# Side-chain edits in a nanobody against a TrmB-domain protein

The target is a transcription regulator TrmB N-terminal domain-containing protein from Candidatus Diapherotrites: MNSSTLSQKEQDIFALILESWPTSAVEIAEHFGEDLSSRESKKKASTKYSYYLQKLVEKHLLMSKRVGNALIVWPVRAEKLRTIHNILENEVQ

The starting binder is a nanobody: EVQLQASGGGFVQPGGSLRLSCAASGATSNTVFMGWFRQAPGKEREFVSAIGARRPDRHYYADSVKGRFTISRDNSKNTVYLQMNSLRAEDTATYYCAWLVLGSSGDLSGYWGQGTQVTVSS

A model of the two together, with the target as the first chain:
């Protein structure tokens, strides 16, 4: 436990990331059905979801790295989550 | 709180098939993974299979069941399934479903069902 209470949107986004990482704001926006049909709409969606990713990084739940123009994120404890056995064994008590 | 009800077990001959179901009720909106474990008498519980709640292409199998078992889900019913084909005596066990759920503080919690018996015998 390394953060304060998450908003529902933060919880939704973090749960998605826990299923499949690394990922980016655009990929997350696509999952949530944002308009990505133009450069402008894609930039708006990326900015919106980057805000949430930055909040999760500030709460020490995600690590991040810039790769080109993209912010790539993954869970802070990715090494403990690398296999499904570790996820289920370590968190199911 | 999440409550899990597993069903679909039974007696089957080697080579036969069974389909297990695990239905969840309660606060399931933040589920991350759903899966199956099994335990034979005198043995430790072992992982069988798991599937992601949002990305069904994120599925995993123990080596001992690959190619014979298929995990799937129906989000509209909060239910996960395990289709078990080509069953062998070694598959005899109590099968437990498990759900991994994300809490409001970013912590993960696991929930277990009561189990359903699968017996594979001539």
């Amino acid at each position: 436990m390394n953060s304060s209470t998450l908003s529902q949107k933060e919880q939704d986004i973090f749960a998605l990331i826990l299923e499949s990482w690394p990922t980016s704001a655009v990929e997350i926006a696509e999952h949530f059905g944002e308009d990505l049909s133009s450069r402008e709409s894609k930039k708006k969606a990326s900015t919106k979801y980057s805000y949430y990713l930055q909040k999760l990084v500030e709460k020490h739940l995600l690590m991040s790295k810039r790769v080109g123009n993209a912010l790539i994120v993954w869970p802070v404890r990715a090494e403990k989550l690398r296999t499904i056995h570790n996820i289920l064994e370590n968190e199911v008590q | 709180e999440v409550q899990l009800q597993a069903s679909g077990g039974g007696f089957v001959q080697p080579g036969g098939s069974l389909r297990l179901s695990c239905a969840a009720s309660g606060a399931t909106s933040n589920t991350v993974f759903m899966g199956w474990f099994r335990q034979a008498p005198g043995k430790e519980r072992e992982f069988v299979s798991a599937i992601g709640a949002r990305r069904p292409d994120r599925h995993y199998y123990a080596d001992s069941v690959k190619g014979r078992f298929t995990i799937s889900r129906d989000n509209s019913k909060n239910t996960v399934y395990l289709q078990m084909n080509s069953l062998r005596a070694e598959d005899t066990a109590t099968y437990y479903c498990a759900w991994l759920v994300l809490g409001s503080s970013g912590d993960l919690s696991g929930y277990w069902g009561q189990g359903t018996q699968v017996t594979v015998s001539s």

The site is mostly helical. The binder's CDR loops cover target residues Leu6 to Ser20, with CDR2 gathered around the acidic Glu19. Framework residues and parts of the loops meet a second, largely hydrophobic target stretch from Ile84 to Val92. Numbering is sequential along each chain and follows no antibody scheme.

All structures and outcomes are computational predictions, with nothing measured. Each variant is compared with the baseline, the best design so far.

## 1. Asp107 to Arg

Changing Asp107 to Arg in CDR3 improves the modelled interface, and this variant becomes the baseline. Aspartate has no stable partner, whereas the longer arginine lies against target Gln93 and hydrogen-bonds to its backbone. That reach appears to outweigh the packing lost at target Glu91 and Val92.

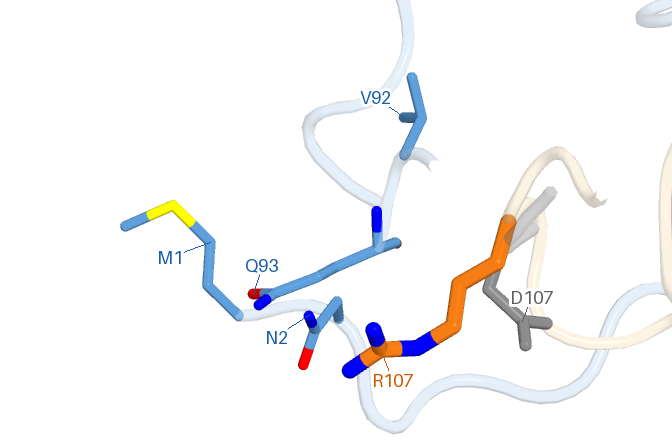
Asp107 to Arg near target Val92 and Gln93, with the old side chain gray, the new one orange and target residues blue. The close-ups each come from a single predicted structure, whose polar contacts are dashed; the description keeps to bonds found in a majority of the models.

## 2. Gly110 to Asp

With Gly110 to Asp in CDR3, the variant ranks lower. Glycine grazes target Leu88, but aspartate finds no lasting contact, and binder Arg107 stops packing against target Gln93. An unpaired charge beside a hydrophobic surface may be the cost.

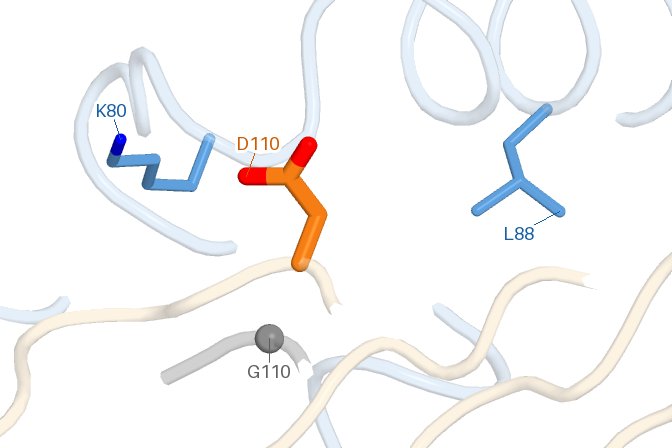
Gly110 to Asp, with target Lys80 and Leu88.

## 3. Val32 to Ile, Leu102 to Phe, Ser104 to Gly

Val32 to Ile in CDR1, with Leu102 to Phe and Ser104 to Gly in CDR3, makes the modelled interface deteriorate sharply. In the baseline, the valine and leucine share target Ala15 and Leu18, while the serine's backbone bonds to that of target Leu6. The variant cannot be placed reliably, so its contacts are unknown. Crowding and a looser loop are both plausible, but no single edit can be blamed.

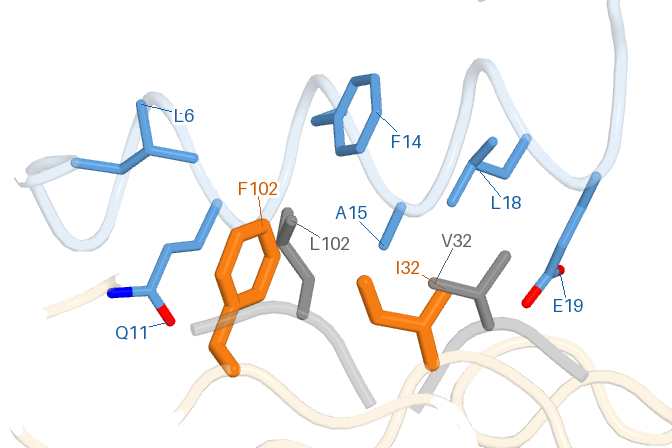
Leu102 to Phe and Val32 to Ile, with target Phe14, Ala15 and Leu18.

## 4. Arg107 to Leu

The CDR3 edit Arg107 to Leu ranks lower. Leucine's side chain cannot donate arginine's hydrogen bond to target Gln93 and finds no other steady contact, supporting the inference that this position benefits from a long polar side chain.

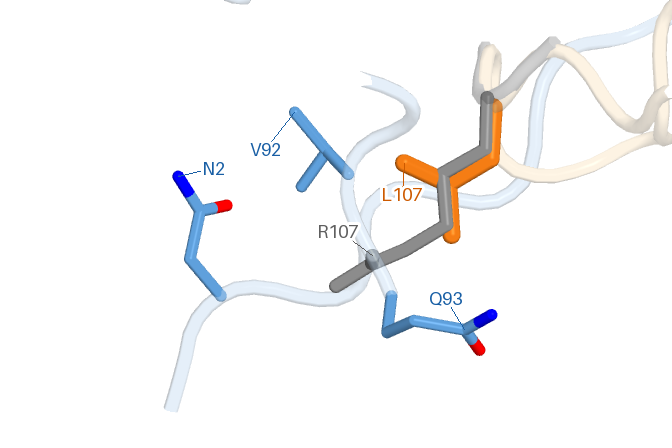
Arg107 to Leu beside target Asn2, Val92 and Gln93.

## 5. Leu100 to Ala, Gly103 to Val, Arg107 to Gly

When Leu100 to Ala, Gly103 to Val and Arg107 to Gly are combined in CDR3, the modelled interface deteriorates. Alanine keeps target Leu88 but loses Ile87, and valine only brushes target Gln11, as glycine does. Position 107 again gives up target Gln93, a plausible contributor, although the edits are not separated here.

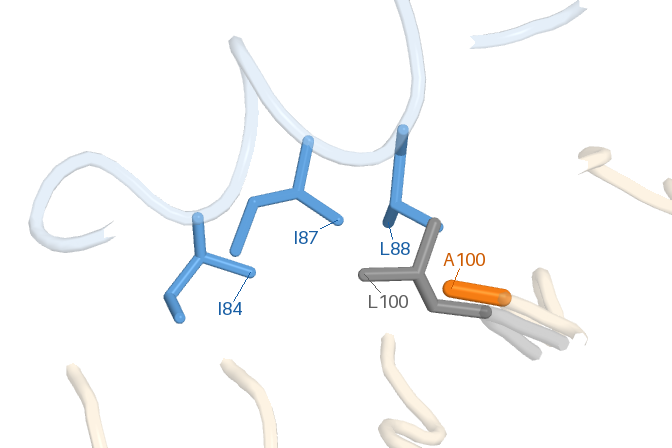
Leu100 to Ala, with target Ile84, Ile87 and Leu88.

## 6. Asn30 to Ser, Ala53 to Arg, Arg54 to Glu

Asn30 to Ser in CDR1, with Ala53 to Arg and Arg54 to Glu in CDR2, leaves the ranking about level, and the baseline stays. Target Glu19 loses its salt bridge to binder position 54 and its backbone hydrogen bond from position 53. In exchange, the new glutamate bonds to target His31, and the serine to target Gln8 as well as Gln11. These gains and losses may cancel.

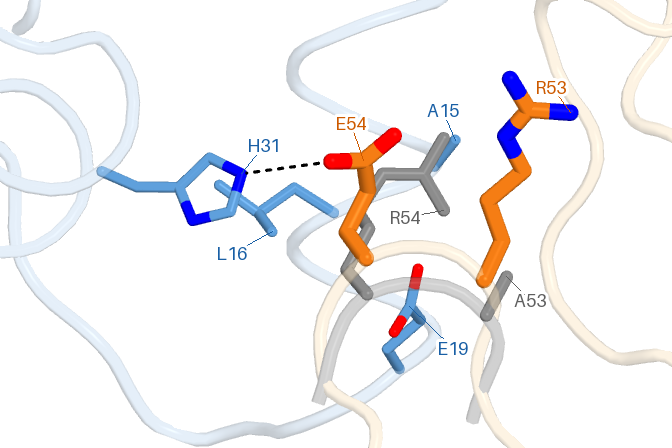
Arg54 to Glu and Ala53 to Arg, with target Leu16, Glu19 and His31.

## 7. Leu102 to Val

Shortening Leu102 to Val in CDR3 gives a variant that ranks higher, and the edit is carried forward. Valine retains target Gln11, Phe14 and Ala15 while releasing Leu18. Binder Ser29 gains a hydrogen bond to target Asp12, and binder Arg55 gains one to the backbone of target Glu19. The smaller side chain may let neighbouring loops settle more favorably against the helix.

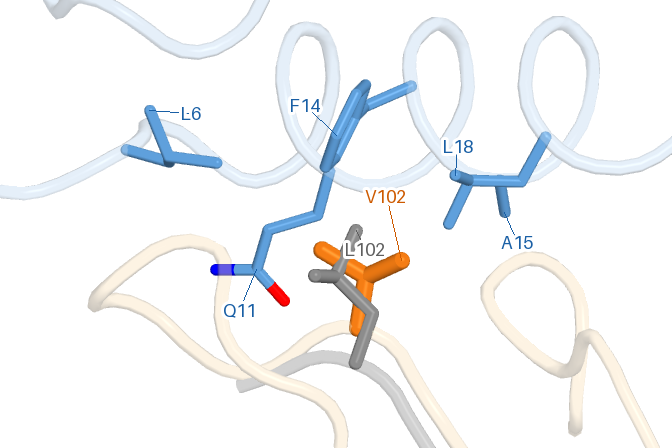
Leu102 to Val among target Gln11, Phe14, Ala15 and Leu18.

## 8. Ser29 to Arg, Arg55 to Asn, Ser104 to Val

One edit in each CDR, Ser29 to Arg, Arg55 to Asn and Ser104 to Val, yields a lower-ranking variant. The new arginine turns a hydrogen bond with target Asp12 into a salt bridge, and valine preserves the backbone pairing with target Leu6. However, position 55 loses a hydrogen bond to target Glu19, and binder Val102 leaves target Gln11. The cause is unresolved, but an added salt bridge evidently guarantees no improvement.

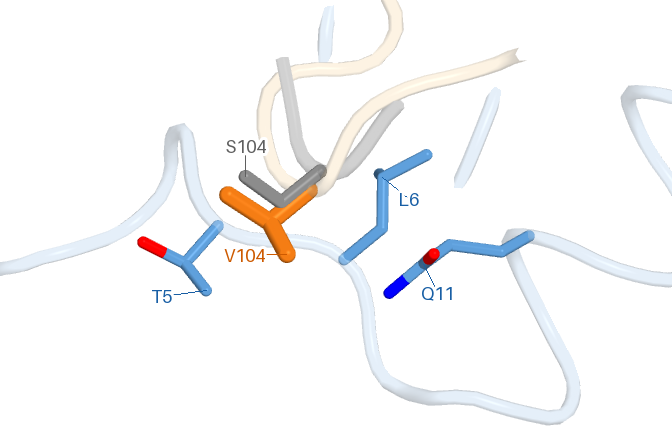
Ser104 to Val, with target Thr5, Leu6 and Gln11.

## 9. Asn30 to Ala, Phe33 to Val, Leu100 to Ala

With Asn30 to Ala and Phe33 to Val in CDR1 and Leu100 to Ala in CDR3, the modelled interface improves, and all three enter the baseline. Binder Ala30 rests on target Gln11 without the former hydrogen bond. Binder Val33 keeps target Ile84 and Ile87 and adds Leu88, which position 100 now only skims. Smaller side chains may allow a closer fit, but the credit belongs to the group, especially as Leu100 to Ala also occurs in the lower-ranking variant 5.

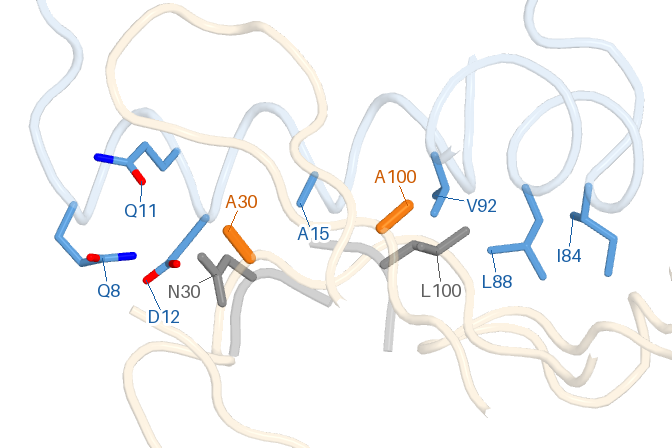
Asn30 to Ala and Leu100 to Ala, with target Gln11, Leu88 and Val92.

## 10. Gly106 to Ile

Gly106 to Ile in CDR3 ranks far lower. Glycine sits lightly against target Leu6, Phe14 and Leu61, whereas isoleucine meets target Ile72, outside that site. Binder Arg54 also loses its salt bridge to target Glu19, suggesting that the added bulk displaces the whole nanobody.

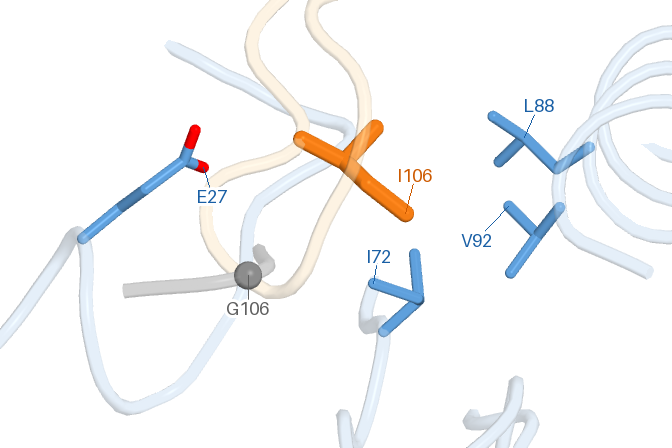
Gly106 to Ile, with the old binder laid onto the new pose and target Glu27, Ile72, Leu88 and Val92 drawn.

## 11. Gly106 to Leu

On changing Gly106 to Leu, the modelled interface deteriorates severely. Leucine stays near glycine's site, pressing on target Glu10, Gln11 and Leu61, but binder Arg54 switches its salt bridge from target Glu19 to Asp12. The extra local packing seems to come at the price of shifting CDR2.

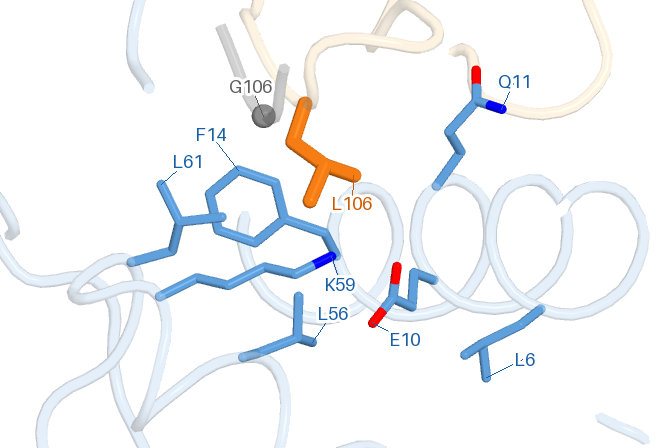
Gly106 to Leu among target Leu6, Glu10, Gln11, Phe14 and Leu61.

## 12. Gly35 to Leu, Gly103 to Ser, Gly110 to Leu

A variant carrying Gly35 to Leu in CDR1, plus Gly103 to Ser and Gly110 to Leu in CDR3, ranks far lower. In the baseline these glycines make glancing contact with the target, at Leu88, at Leu6 and Gln11, and at Val92, respectively. No trustworthy arrangement emerges for the variant, so contacts cannot explain the drop. At least one position may need glycine's small size or backbone freedom.

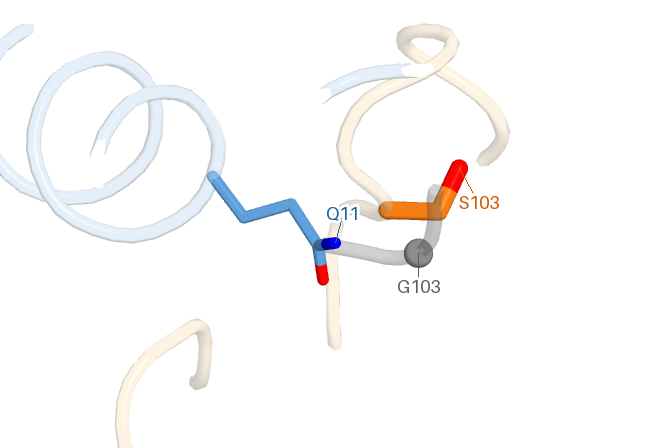
Gly103 to Ser near target Gln11, with the variant laid onto the earlier design's pose.

## 13. Gly106 to Ser

Gly106 to Ser causes a large deterioration in the modelled interface. Serine packs against target Leu6 and Leu61, which glycine only grazes, while binder Arg54 loses packing with target Ala15 and Glu19. Since a small polar residue fares poorly alongside two hydrophobic ones, the position probably lacks room for a side chain or needs a backbone shape that favors glycine.

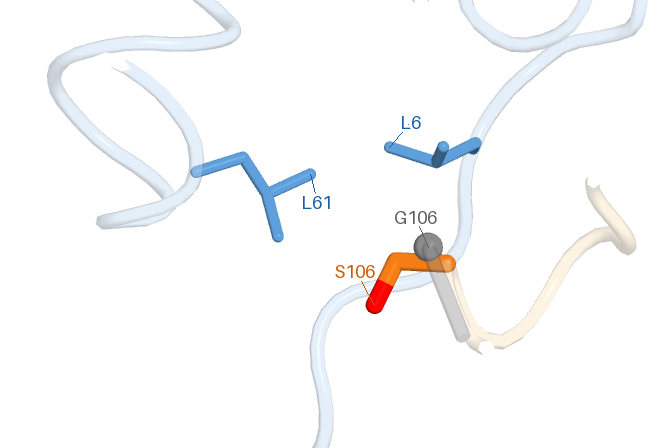
Gly106 to Ser beside target Leu6 and Leu61.

## 14. Gly110 to Asn

After Gly110 to Asn, the ranking is essentially unchanged, and the edit is not kept. In place of a faint contact with target Val92, asparagine bonds to the backbone of target Leu88 and lies against Glu91. Losses elsewhere, including binder Leu108's contact with that glutamate, may offset this.

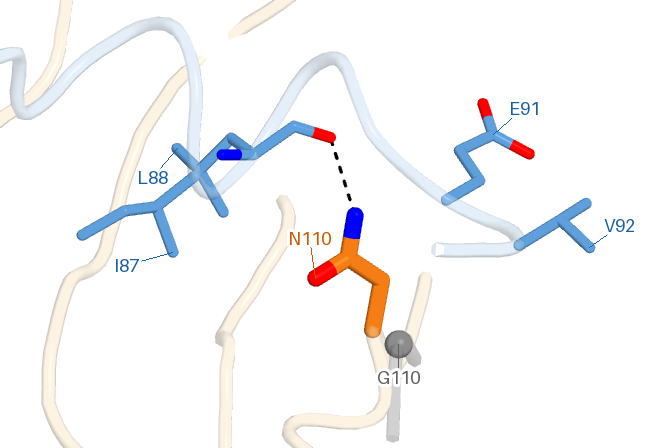
Gly110 to Asn, with target Leu88, Glu91 and Val92.

## 15. Arg54 to Ser

The CDR2 edit Arg54 to Ser ranks about the same, so the baseline keeps arginine. Serine gives up the salt bridge and the packing along target Ala15, Leu16 and Glu19, but keeps the backbone hydrogen bond to that glutamate and adds one from its hydroxyl. Together with variant 6, this suggests that hydrogen bonding matters more here than positive charge.

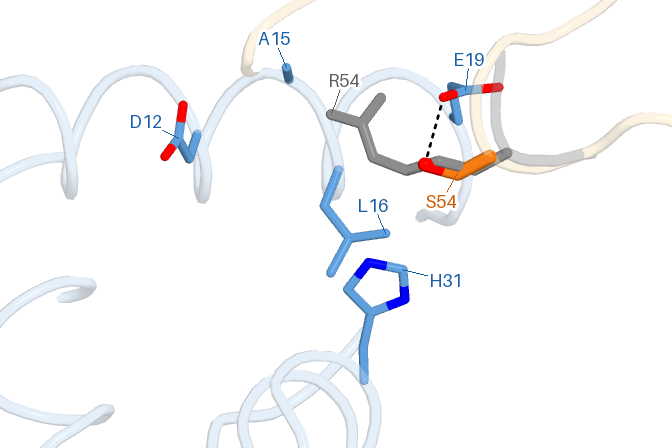
Arg54 to Ser, with target Ala15, Leu16 and Glu19.

## 16. Gly110 to Tyr

Gly110 to Tyr neither improves nor worsens the modelled interface appreciably, and the baseline stands. Tyrosine reaches further than glycine, bonding to the backbone of target Ile87 and covering Leu88 and Glu91, but binder Leu108 again loses target Glu91. The position appears to have room for a large uncharged polar residue without profiting from it.

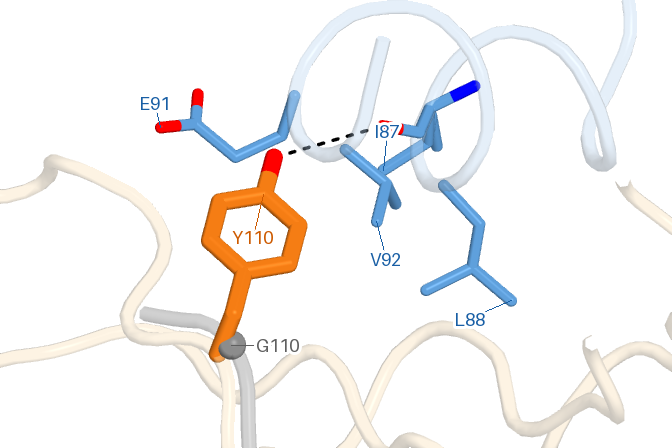
Gly110 to Tyr, with target Ile87, Leu88 and Glu91.

## The final design and what the target favors

Variant 9 is the best overall and ranks far higher than the start. It carries Asn30 to Ala, Phe33 to Val, Leu100 to Ala, Leu102 to Val and Asp107 to Arg.

Its sequence is: EVQLQASGGGFVQPGGSLRLSCAASGATSATVVMGWFRQAPGKEREFVSAIGARRPDRHYYADSVKGRFTISRDNSKNTVYLQMNSLRAEDTATYYCAWAVVGSSGRLSGYWGQGTQVTVSS

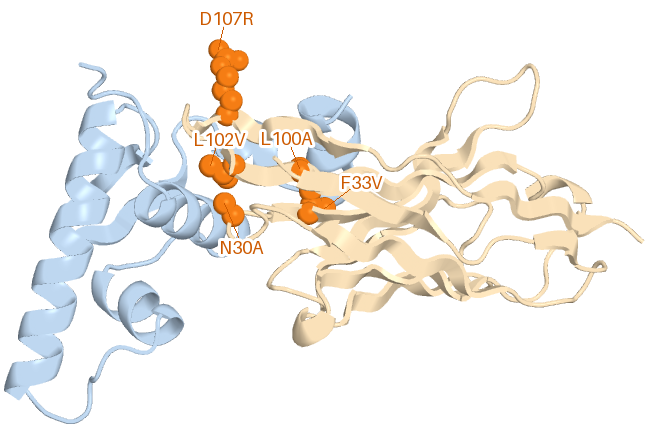
The final complex, with the target pale blue, the binder pale orange and side chains that differ from the start as orange spheres.

The predictions favor compact hydrophobic side chains against both target stretches. Binder Ala30, Val32 and Val102 cover target Gln11, Phe14, Ala15 and Leu18. Binder Val33, adopted together with Ala30 and Ala100, meets target Ile84, Ile87 and Leu88. The framework aromatics Phe37, Phe47, Tyr60 and Trp112, which no variant tests, complete that face.

Polar contacts appear to hold the loops in place. The backbone of binder residues 53 to 55 bonds to target Glu19, with no evident need for a positive charge at 54. Binder Ser29 bonds to target Gln8 and Asp12, and the backbone of binder Ser104 pairs with target Leu6. At binder position 107, arginine is preferred over aspartate or leucine, although its contact with target Gln93 is not a steady feature of the final model.

The predictions argue most clearly against replacing binder Gly106. They also disfavor aspartate at binder position 110, and both combinations that enlarge several interface residues and lose a reliable pose. Added contacts are no assurance of stronger predicted binding, as they often come with losses elsewhere.